The target was the helicase ATP-binding domain of DEAD-box ATP-dependent RNA helicase 38 from rice (Oryza sativa subsp. japonica). The site was an exposed β-strand with helices on either side, where a 72-residue minibinder paired its own first strand.

Target sequence: MILTPPYKDLIAQAHNGSGKTTCFVLGMLSRVDPNRKVTQAICICPTRELAQQNKSVLMRMGKFTGITCACAIPPAQKDYVPIAKMPKITDQVVIGTSGTLMKWINHKKILTNDIKILVFDEADHMLAEDGFRSDSERIMRDIQRSAGGCQVLLFSATFNERVKDFVTRVIKDGNQI

Starting binder: SLAEVLDLLRRLIGGDPRLALFVEKEDEVTIYVVYDDEDGRLRELTITIDKRTGEVEIERDGKTRTFRLSSQ

Predicted structure:
């Protein structure tokens, strides 16, 4: 087994950044193999801005790991690149919004067979938006079929009915109640 | 930190959780955990952490235990 830097070293680096972002970035960095140039961790965020912020934290914390990260977000400008011409993603971590992530997976720019961890940042915010639940369920089905499932981390400020229902469904898809 | 909590969680359940939901408020974090035990059975637990004191409450199978998390 080829490991990134020791767990304790990553935890020490994370201590200077507190809160949820440091926690799930450590979770992602600890599960990926930097010598394999395939996507192994996905983080779904509600906004382009949060995805970019989360990538910045990951690149800082993973500075010495050799891990790279792609942002799956809509282009800031219509710098038109047809999806068919986009190269396949080789970054170990992809952070983005659900719609763009789903588009990349549908067009085989990200393969899901090596995904080890899936993170939902601000799950309550995302579940309030149309289309998120459908996109995330399709992503999870793809991971179930290709990799047999993965670890799921969800971060939320509230535990409302939408979040509860979503978590129940994620558990049901991985096992029966 | 929540990063240390993730590491502690792995130690508590003897592996990686299948799912963990972190609900973070200003003064506390609640973690809802689903994991597979050694027999392959699906188990659940809830961790509540007081961010100011480091005290931890764990609820599993209707039982509640309290202890201090850090450097203990």
């Amino acid at each position: 087994m080829i490991l990134t830097p020791p767990y304790k070293d990553l935890i020490a680096q994370a201590h200077n950044g507190s809160g949820k972002t440091t926690c799930f970035v450590l979770g992602m960095l600890s599960r990926v193999d930097p010598n394999r140039k395939v996507t192994q961790a996905i983080c779904i965020c509600p906004t382009r801005e949060l995805a970019q912020q989360n990538k910045s934290v990951l690149m800082r914390m993973g500075k010495f790991t050799g891990i790279t990260c792609a942002c799956a977000i809509p282009p800031a400008q219509k710098d038109y690149v047809p999806i068919a011409k986009m190269p396949k993603i080789t970054d170990q971590v992809v952070i983005g919004t659900s719609g763009t992530l789903m588009k990349w997976i549908n067009h085989k720019k990200i393969l899901t067979n090596d995904i080890k961890i899936l993170v939902f940042d601000e799950a309550d915010h995302m579940l309030a938006e149309d289309g998120f639940r459908s996109d995330s369920e399709r992503i999870m089905r793809d991971i179930q079929r290709s990799a047999g499932g993965c670890q799921v981390l969800l971060f939320s400020a509230t535990f409302n009915e939408r979040v509860k229902d979503f978590v129940t469904r994620v558990i049901k898809d991985g096992n029966q109640i | 930190s929540l990063a240390e909590v993730l590491d502690l969680l792995r130690r508590l359940i003897g592996g990686d959780p299948r799912l963990a939901l972190f609900v973070e408020k200003e003064d506390e974090v609640t973690i809802y955990v689903v994991y597979d035990d050694e027999d392959g059975r699906l188990r659940e637990l809830t961790i509540t952490i007081d961010k100011r004191t480091g005290e931890v409450e764990i609820e599993r199978d209707g039982k509640t235990r309290t202890f201090r998390l850090s450097s203990q």

All structures and binding outcomes here were computational predictions, and none was measured. Each trial made replacements in the best design so far and was compared with it.

Trial 1 made V23A/E24P in the binder's first strand. Val23 had rested against target Thr158 and Phe159, and Glu24 had paired its backbone with target Ser156. The variant ranked far worse, with no reliable binding position. Proline lacks the amide hydrogen used in strand pairing, and alanine covers less surface, so either could have contributed.

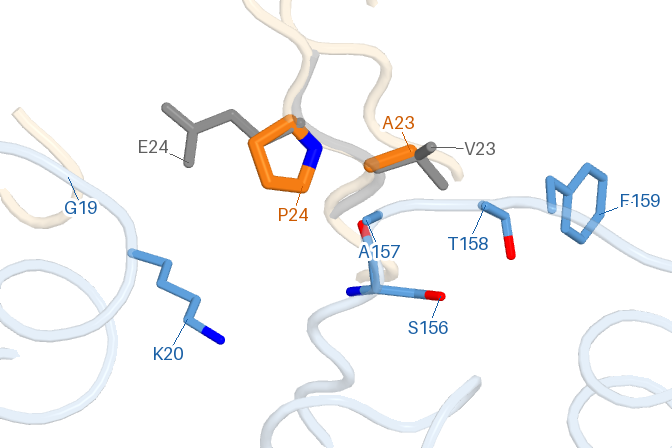
V23A/E24P overlaid on the earlier pose near target Ser156, Thr158 and Phe159, with old side chains gray, new ones orange and target residues blue. Throughout, dashed lines are the polar contacts of just the one model drawn; only those that persist from model to model count as bonds in the text.

Trial 2 made D7E/R10M in the binder's helix. Asp7 had grazed target Tyr7 and Ile11, while Arg10 had hydrogen-bonded to that tyrosine. The pair was predicted to be harmless but was not kept. Glu7 only brushed Ile11 and Met10 found no lasting partner, suggesting that the arginine's bond was dispensable here.

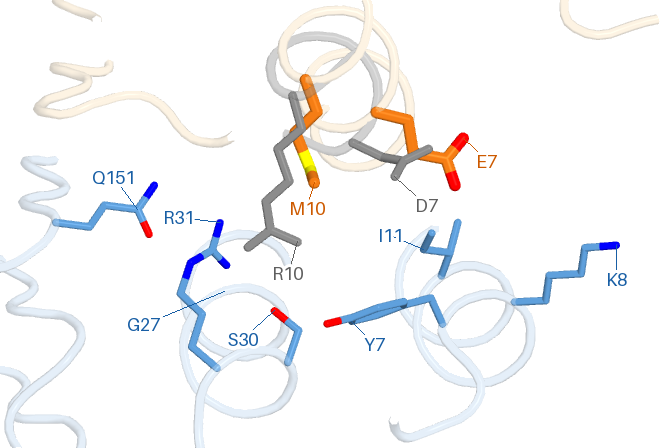
D7E/R10M near target Tyr7, Ile11 and Ser30.

Trial 3 made D16A/E24N. Binder Asp16, in the loop before the first strand, had formed a salt bridge with target Arg31, and Glu24 had paired with target Ser156. This design came out behind in the prediction. Asn24 preserved the pairing, but Ala16 only skimmed target Arg31 and Gln151, making the lost salt bridge a plausible cause.

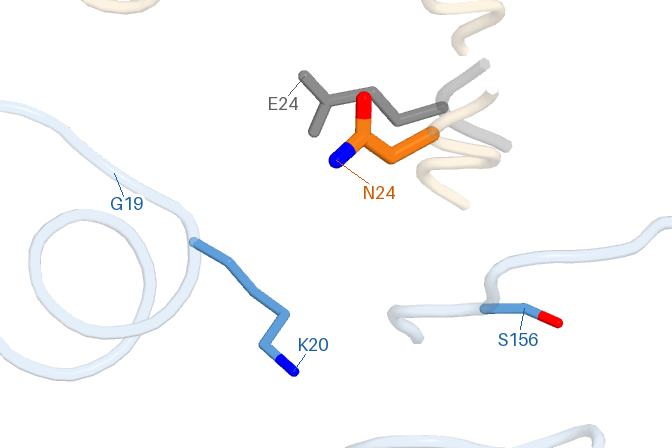
E24N beside target Lys20 and Ser156.

Trial 4 made D7M/Y32E. Binder Asp7 had lain at the fringe of the interface, and Tyr32, on the second strand, had leaned on target Phe159. The result was inferior by the score. Met7 reached target Ile11 and Leu26, Glu32 made no stable contact, and binder Leu21 traded target Val163 for Val167. Swapping an aromatic ring for a charge beside a nonpolar patch may have outweighed the new packing.

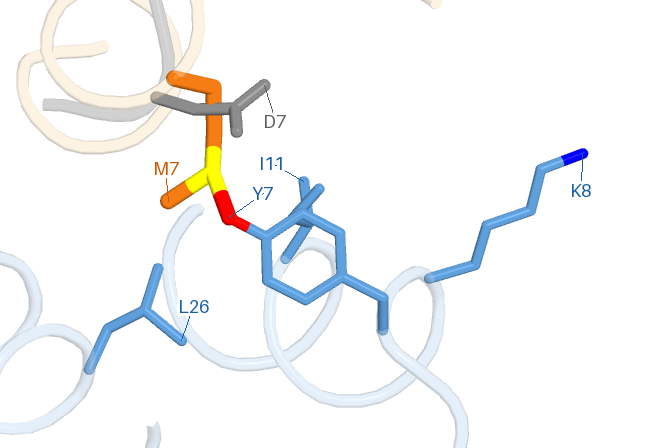
D7M near target Ile11 and Leu26.

Trial 5 made L19M/E24I in the first strand. Leu19 had sat among target Val152, Leu154, Val167 and Val170, and Glu24 had bonded to target Ser156 through its backbone. The replacements were expected to enhance affinity and were carried forward. Met19 kept the same neighbors, while Ile24 retained the pairing and added packing against target Lys20. Isoleucine favors strands and can lie along a lysine's hydrocarbon stem, which may explain the gain, although neither replacement was tested alone.

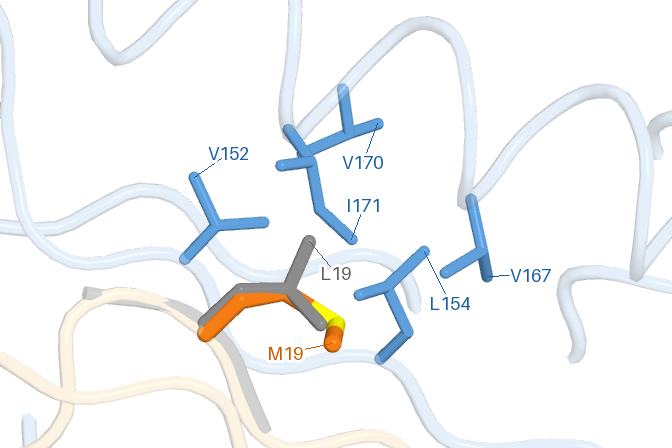
L19M among target Val152, Leu154, Val167, Val170 and Ile171.

Trial 6 made R18V/A20V in the same strand. Arg18 had paired with target Val152 and hydrogen-bonded to Asn175, and Ala20 had paired with target Val152 and Leu154. The change was predicted to be very harmful, and the binder could not be placed with confidence. A branched side chain at position 20 may have crowded the paired strands, and valine at 18 could not offer arginine's polar reach.

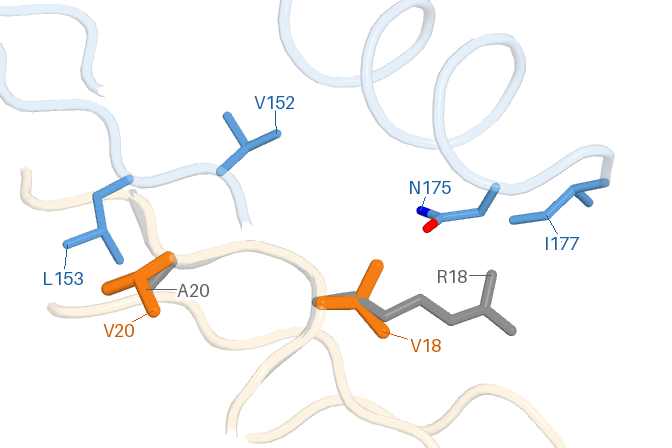
R18V/A20V overlaid on the earlier pose near target Val152, Leu153 and Asn175.

Trial 7 made L6F/D16E. In the binder's helix, Leu6 had touched target Cys23, while loop residue Asp16 had bridged to target Arg31. The variant ranked better and became the best design so far. Phe6 extended to target Leu153 as well as Cys23, and Glu16 hydrogen-bonded to target Gln151 in place of the salt bridge. The larger ring and longer acid probably fitted the site more fully, even though binder Glu4 lost a hydrogen bond to target His15.

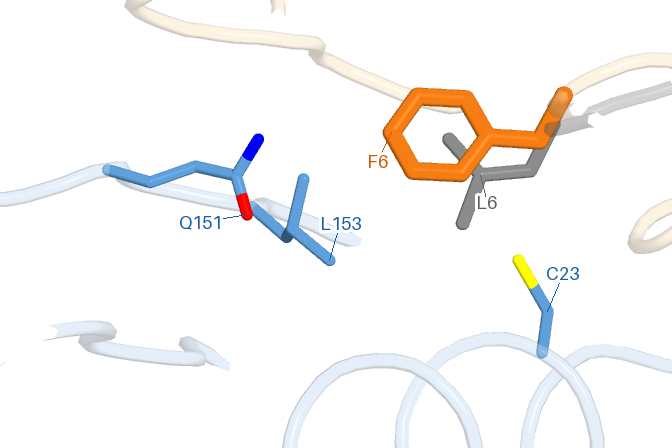
L6F beside target Cys23, Gln151 and Leu153.

Trial 8 made L2M/E44R. Leu2, near the binder's N-terminus, had contacted target Gly19, Lys20 and Cys23, whereas Glu44 on the third strand had no regular partner. The ranking was essentially unchanged, and neither replacement was retained. Met2 let go of Lys20 and Arg44 met target Ile171, so a small loss and a small gain may have cancelled.

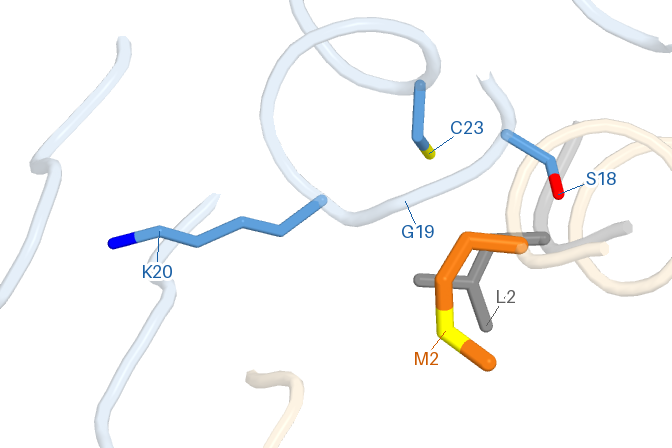
L2M near target Gly19, Lys20 and Cys23.

Trial 9 made E4R/K25Q. Binder Glu4, in the helix, had no persistent target contact, and Lys25, just past the first strand, had only grazed target Ala157. The pair was expected to reduce affinity sharply, and no dependable pose emerged. Such sparse contacts did not explain the result.

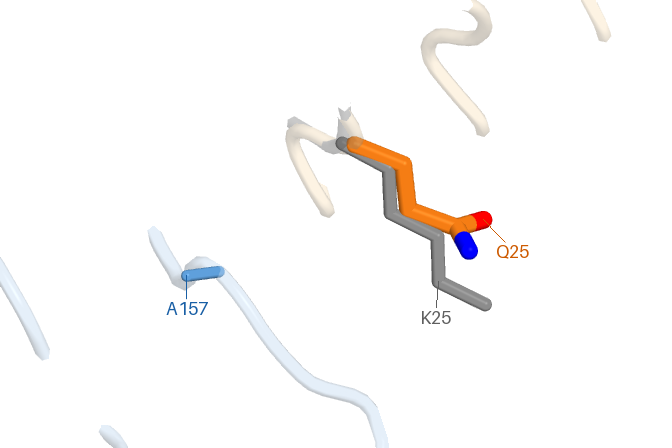
K25Q overlaid on the earlier pose beside target Ala157.

Trial 10 made E16D/A20I. Binder Glu16 had hydrogen-bonded to target Gln151, and Ala20 had paired with target Val152 and Leu154. The design came out far behind in the prediction. Asp16 made no steady contact, while Ile20 kept the pairing and pressed on target Leu153. The binder shifted, bringing its Ile49 and Leu69 onto target His15 and taking its Leu21 off target Val163. Since aspartate had served at 16 earlier, bulk at 20 was the likelier problem, consistent with trial 6.

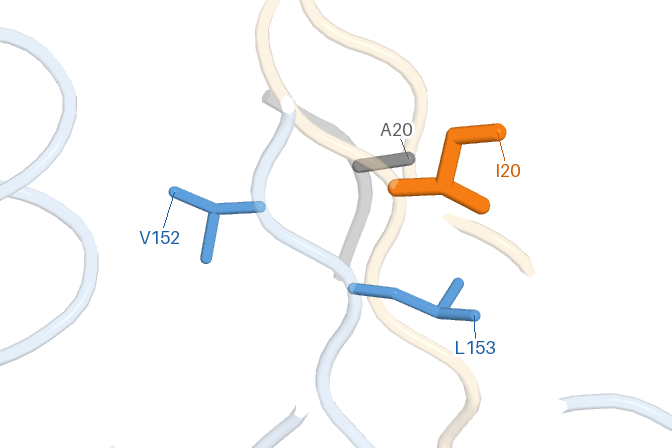
A20I beside target Val152 and Leu153.

Trial 11 made L21I/K25Y. Leu21, midway along the binder's first strand, had nestled against target Leu154, Phe159 and Val163, and Lys25 had brushed target Ala157. The variant was greatly inferior by the score and had no convincing docked position. Branching nearer the backbone may have spoiled the fit at 21, but this was also another setback involving the loss of Lys25.

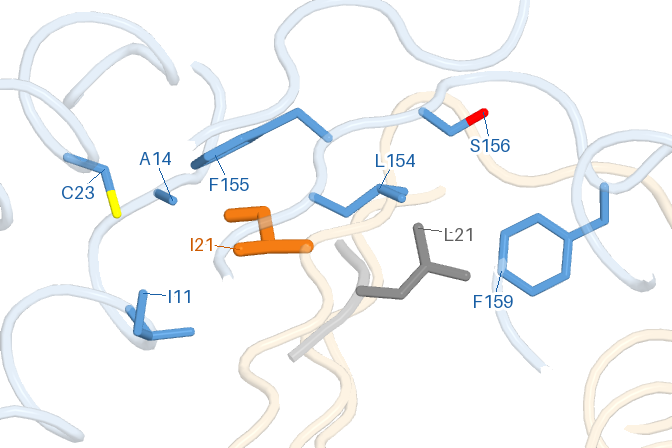
L21I with target Leu154, Phe155, Ser156 and Phe159.

Trial 12 made L21K/F22L. Binder Leu21 had occupied that same nonpolar patch, while Phe22 had packed against target Cys23 and Phe155 and paired with Leu154 and Ser156. The replacements were predicted to be severely harmful, leaving the pose uncertain. A charge among hydrophobic residues and the loss of an aromatic ring could each have undermined the center of the interface.

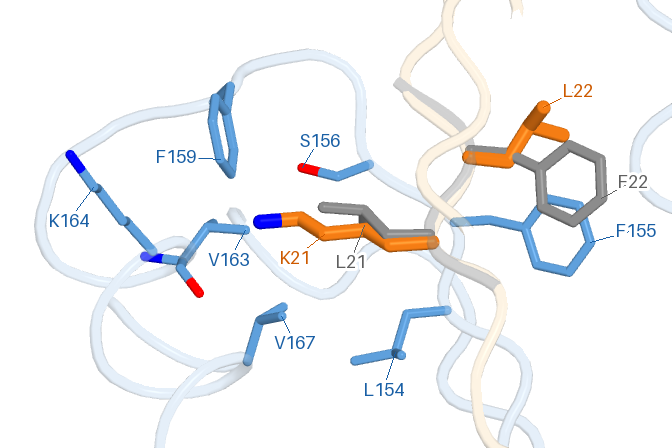
L21K/F22L overlaid on the earlier pose near target Leu154, Phe155, Phe159 and Val163.

Trial 13 made L2M/E4R. Binder Leu2 had lain against target Gly19, Lys20 and Cys23, and Glu4 had lacked a steady partner. The combination was predicted to be helpful and was carried forward. The pose shifted, and Met2 settled against target Ala14, Gly17, Ser18 and Gly19, while Arg4 still had no stable contact. Flexible methionine may have suited this glycine-rich loop in the new orientation. Neither replacement had brought a gain with its earlier partner, so the benefit seemed to depend on context, and Lys25 became the stronger suspect in trial 9.

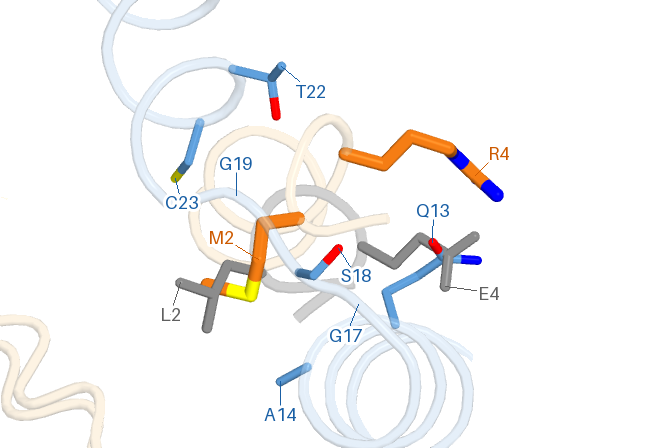
L2M/E4R near target Ala14, Gly17, Ser18 and Gly19, with the old binder overlaid on the new pose.

Trial 14 made L8H/R18W. In the current pose, the binder's helical Leu8 had packed against target Asp9, Leu10 and Gln13, and Arg18 had paired with target Val152. The variant ranked much worse and could not be docked reliably. Histidine may have been too polar for the helix contact, or tryptophan too bulky at the start of the strand.

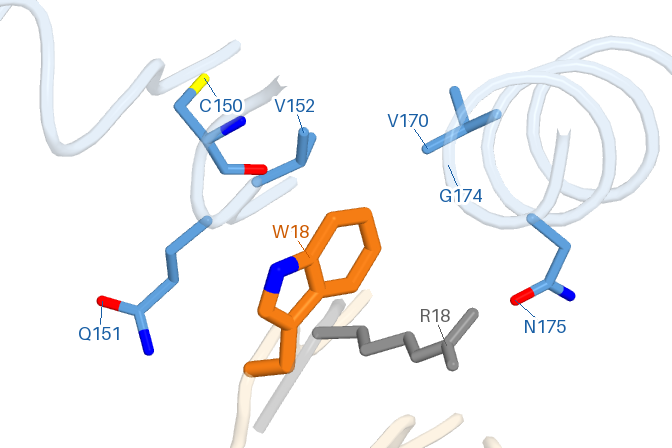
R18W overlaid on the earlier pose near target Val152, Gly174 and Asn175.

Trial 15 made R60F/F67I on the binder's fourth and fifth strands. Arg60 had hydrogen-bonded to target Tyr7, and Phe67 had touched target Leu3. This was expected to reduce affinity greatly, and no credible pose remained. Losing the polar bond and shrinking the aromatic side chain may have loosened the hold on the target's N-terminal segment.

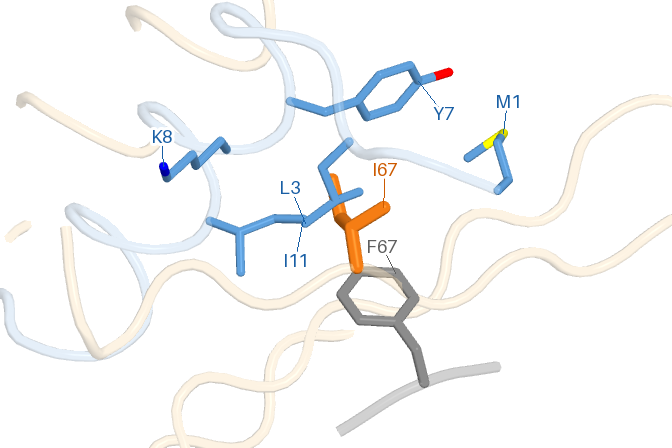
F67I overlaid on the earlier pose near target Met1, Leu3 and Tyr7.

Trial 16 made L12V/I49L. Leu12, in the binder's helix, had contacted target Pro6 and Tyr7, and Ile49, on the third strand, had contacted target Ile11, Ala14 and His15. The pair came out about level in the prediction and was not adopted. Val12 added target Leu10, while Leu49 gave up Ala14. Binder Ser1, Ile31 and Ile47 gained contacts with target Gln13, Leu10 and Ile11, respectively. This surface apparently tolerated modest reshuffling of aliphatic side chains.

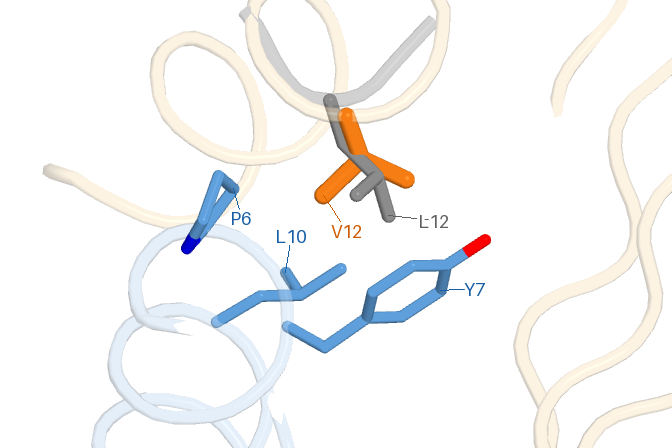
L12V beside target Pro6, Tyr7 and Leu10.

The best design overall came from trial 13 and carried L2M/E4R/L6F/D16E/L19M/E24I. It ranked far better than the start, with a confidently predicted interface.

Final binder: SMARVFDLLRRLIGGEPRMALFVIKEDEVTIYVVYDDEDGRLRELTITIDKRTGEVEIERDGKTRTFRLSSQ

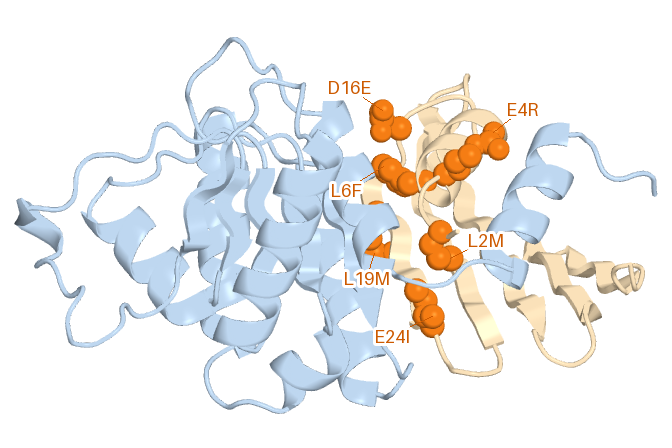
The final complex, with the target pale blue, the binder pale orange and side chains differing from the start as orange spheres.

Taken together, the predictions favored a binder strand spanning positions 18 to 24, paired with target Val152, Leu154 and Ser156. They favored small alanine at 20, flanked by nonpolar side chains: Met19 and Leu21 toward target Leu154 and the neighboring helix, Phe22 toward Cys23 and Phe155, Val23 toward Phe159, and Ile24 along Lys20. Around that strand, they favored aromatic Phe6 near target Leu153, acidic Glu16 near target Arg31 and Gln151, and Met2, together with Arg4, for the pose against the glycine-rich loop. The target's N-terminal segment was best met by binder Leu8, aliphatic residues at 12 and 49, Arg60 and Phe67.

The predictions disfavored proline in the pairing strand, bulk at 20, charge at 21 or 32, and loss of the acid at 16, Arg18 or Lys25. Because replacements always came in pairs, each of these single-position preferences remained an inference.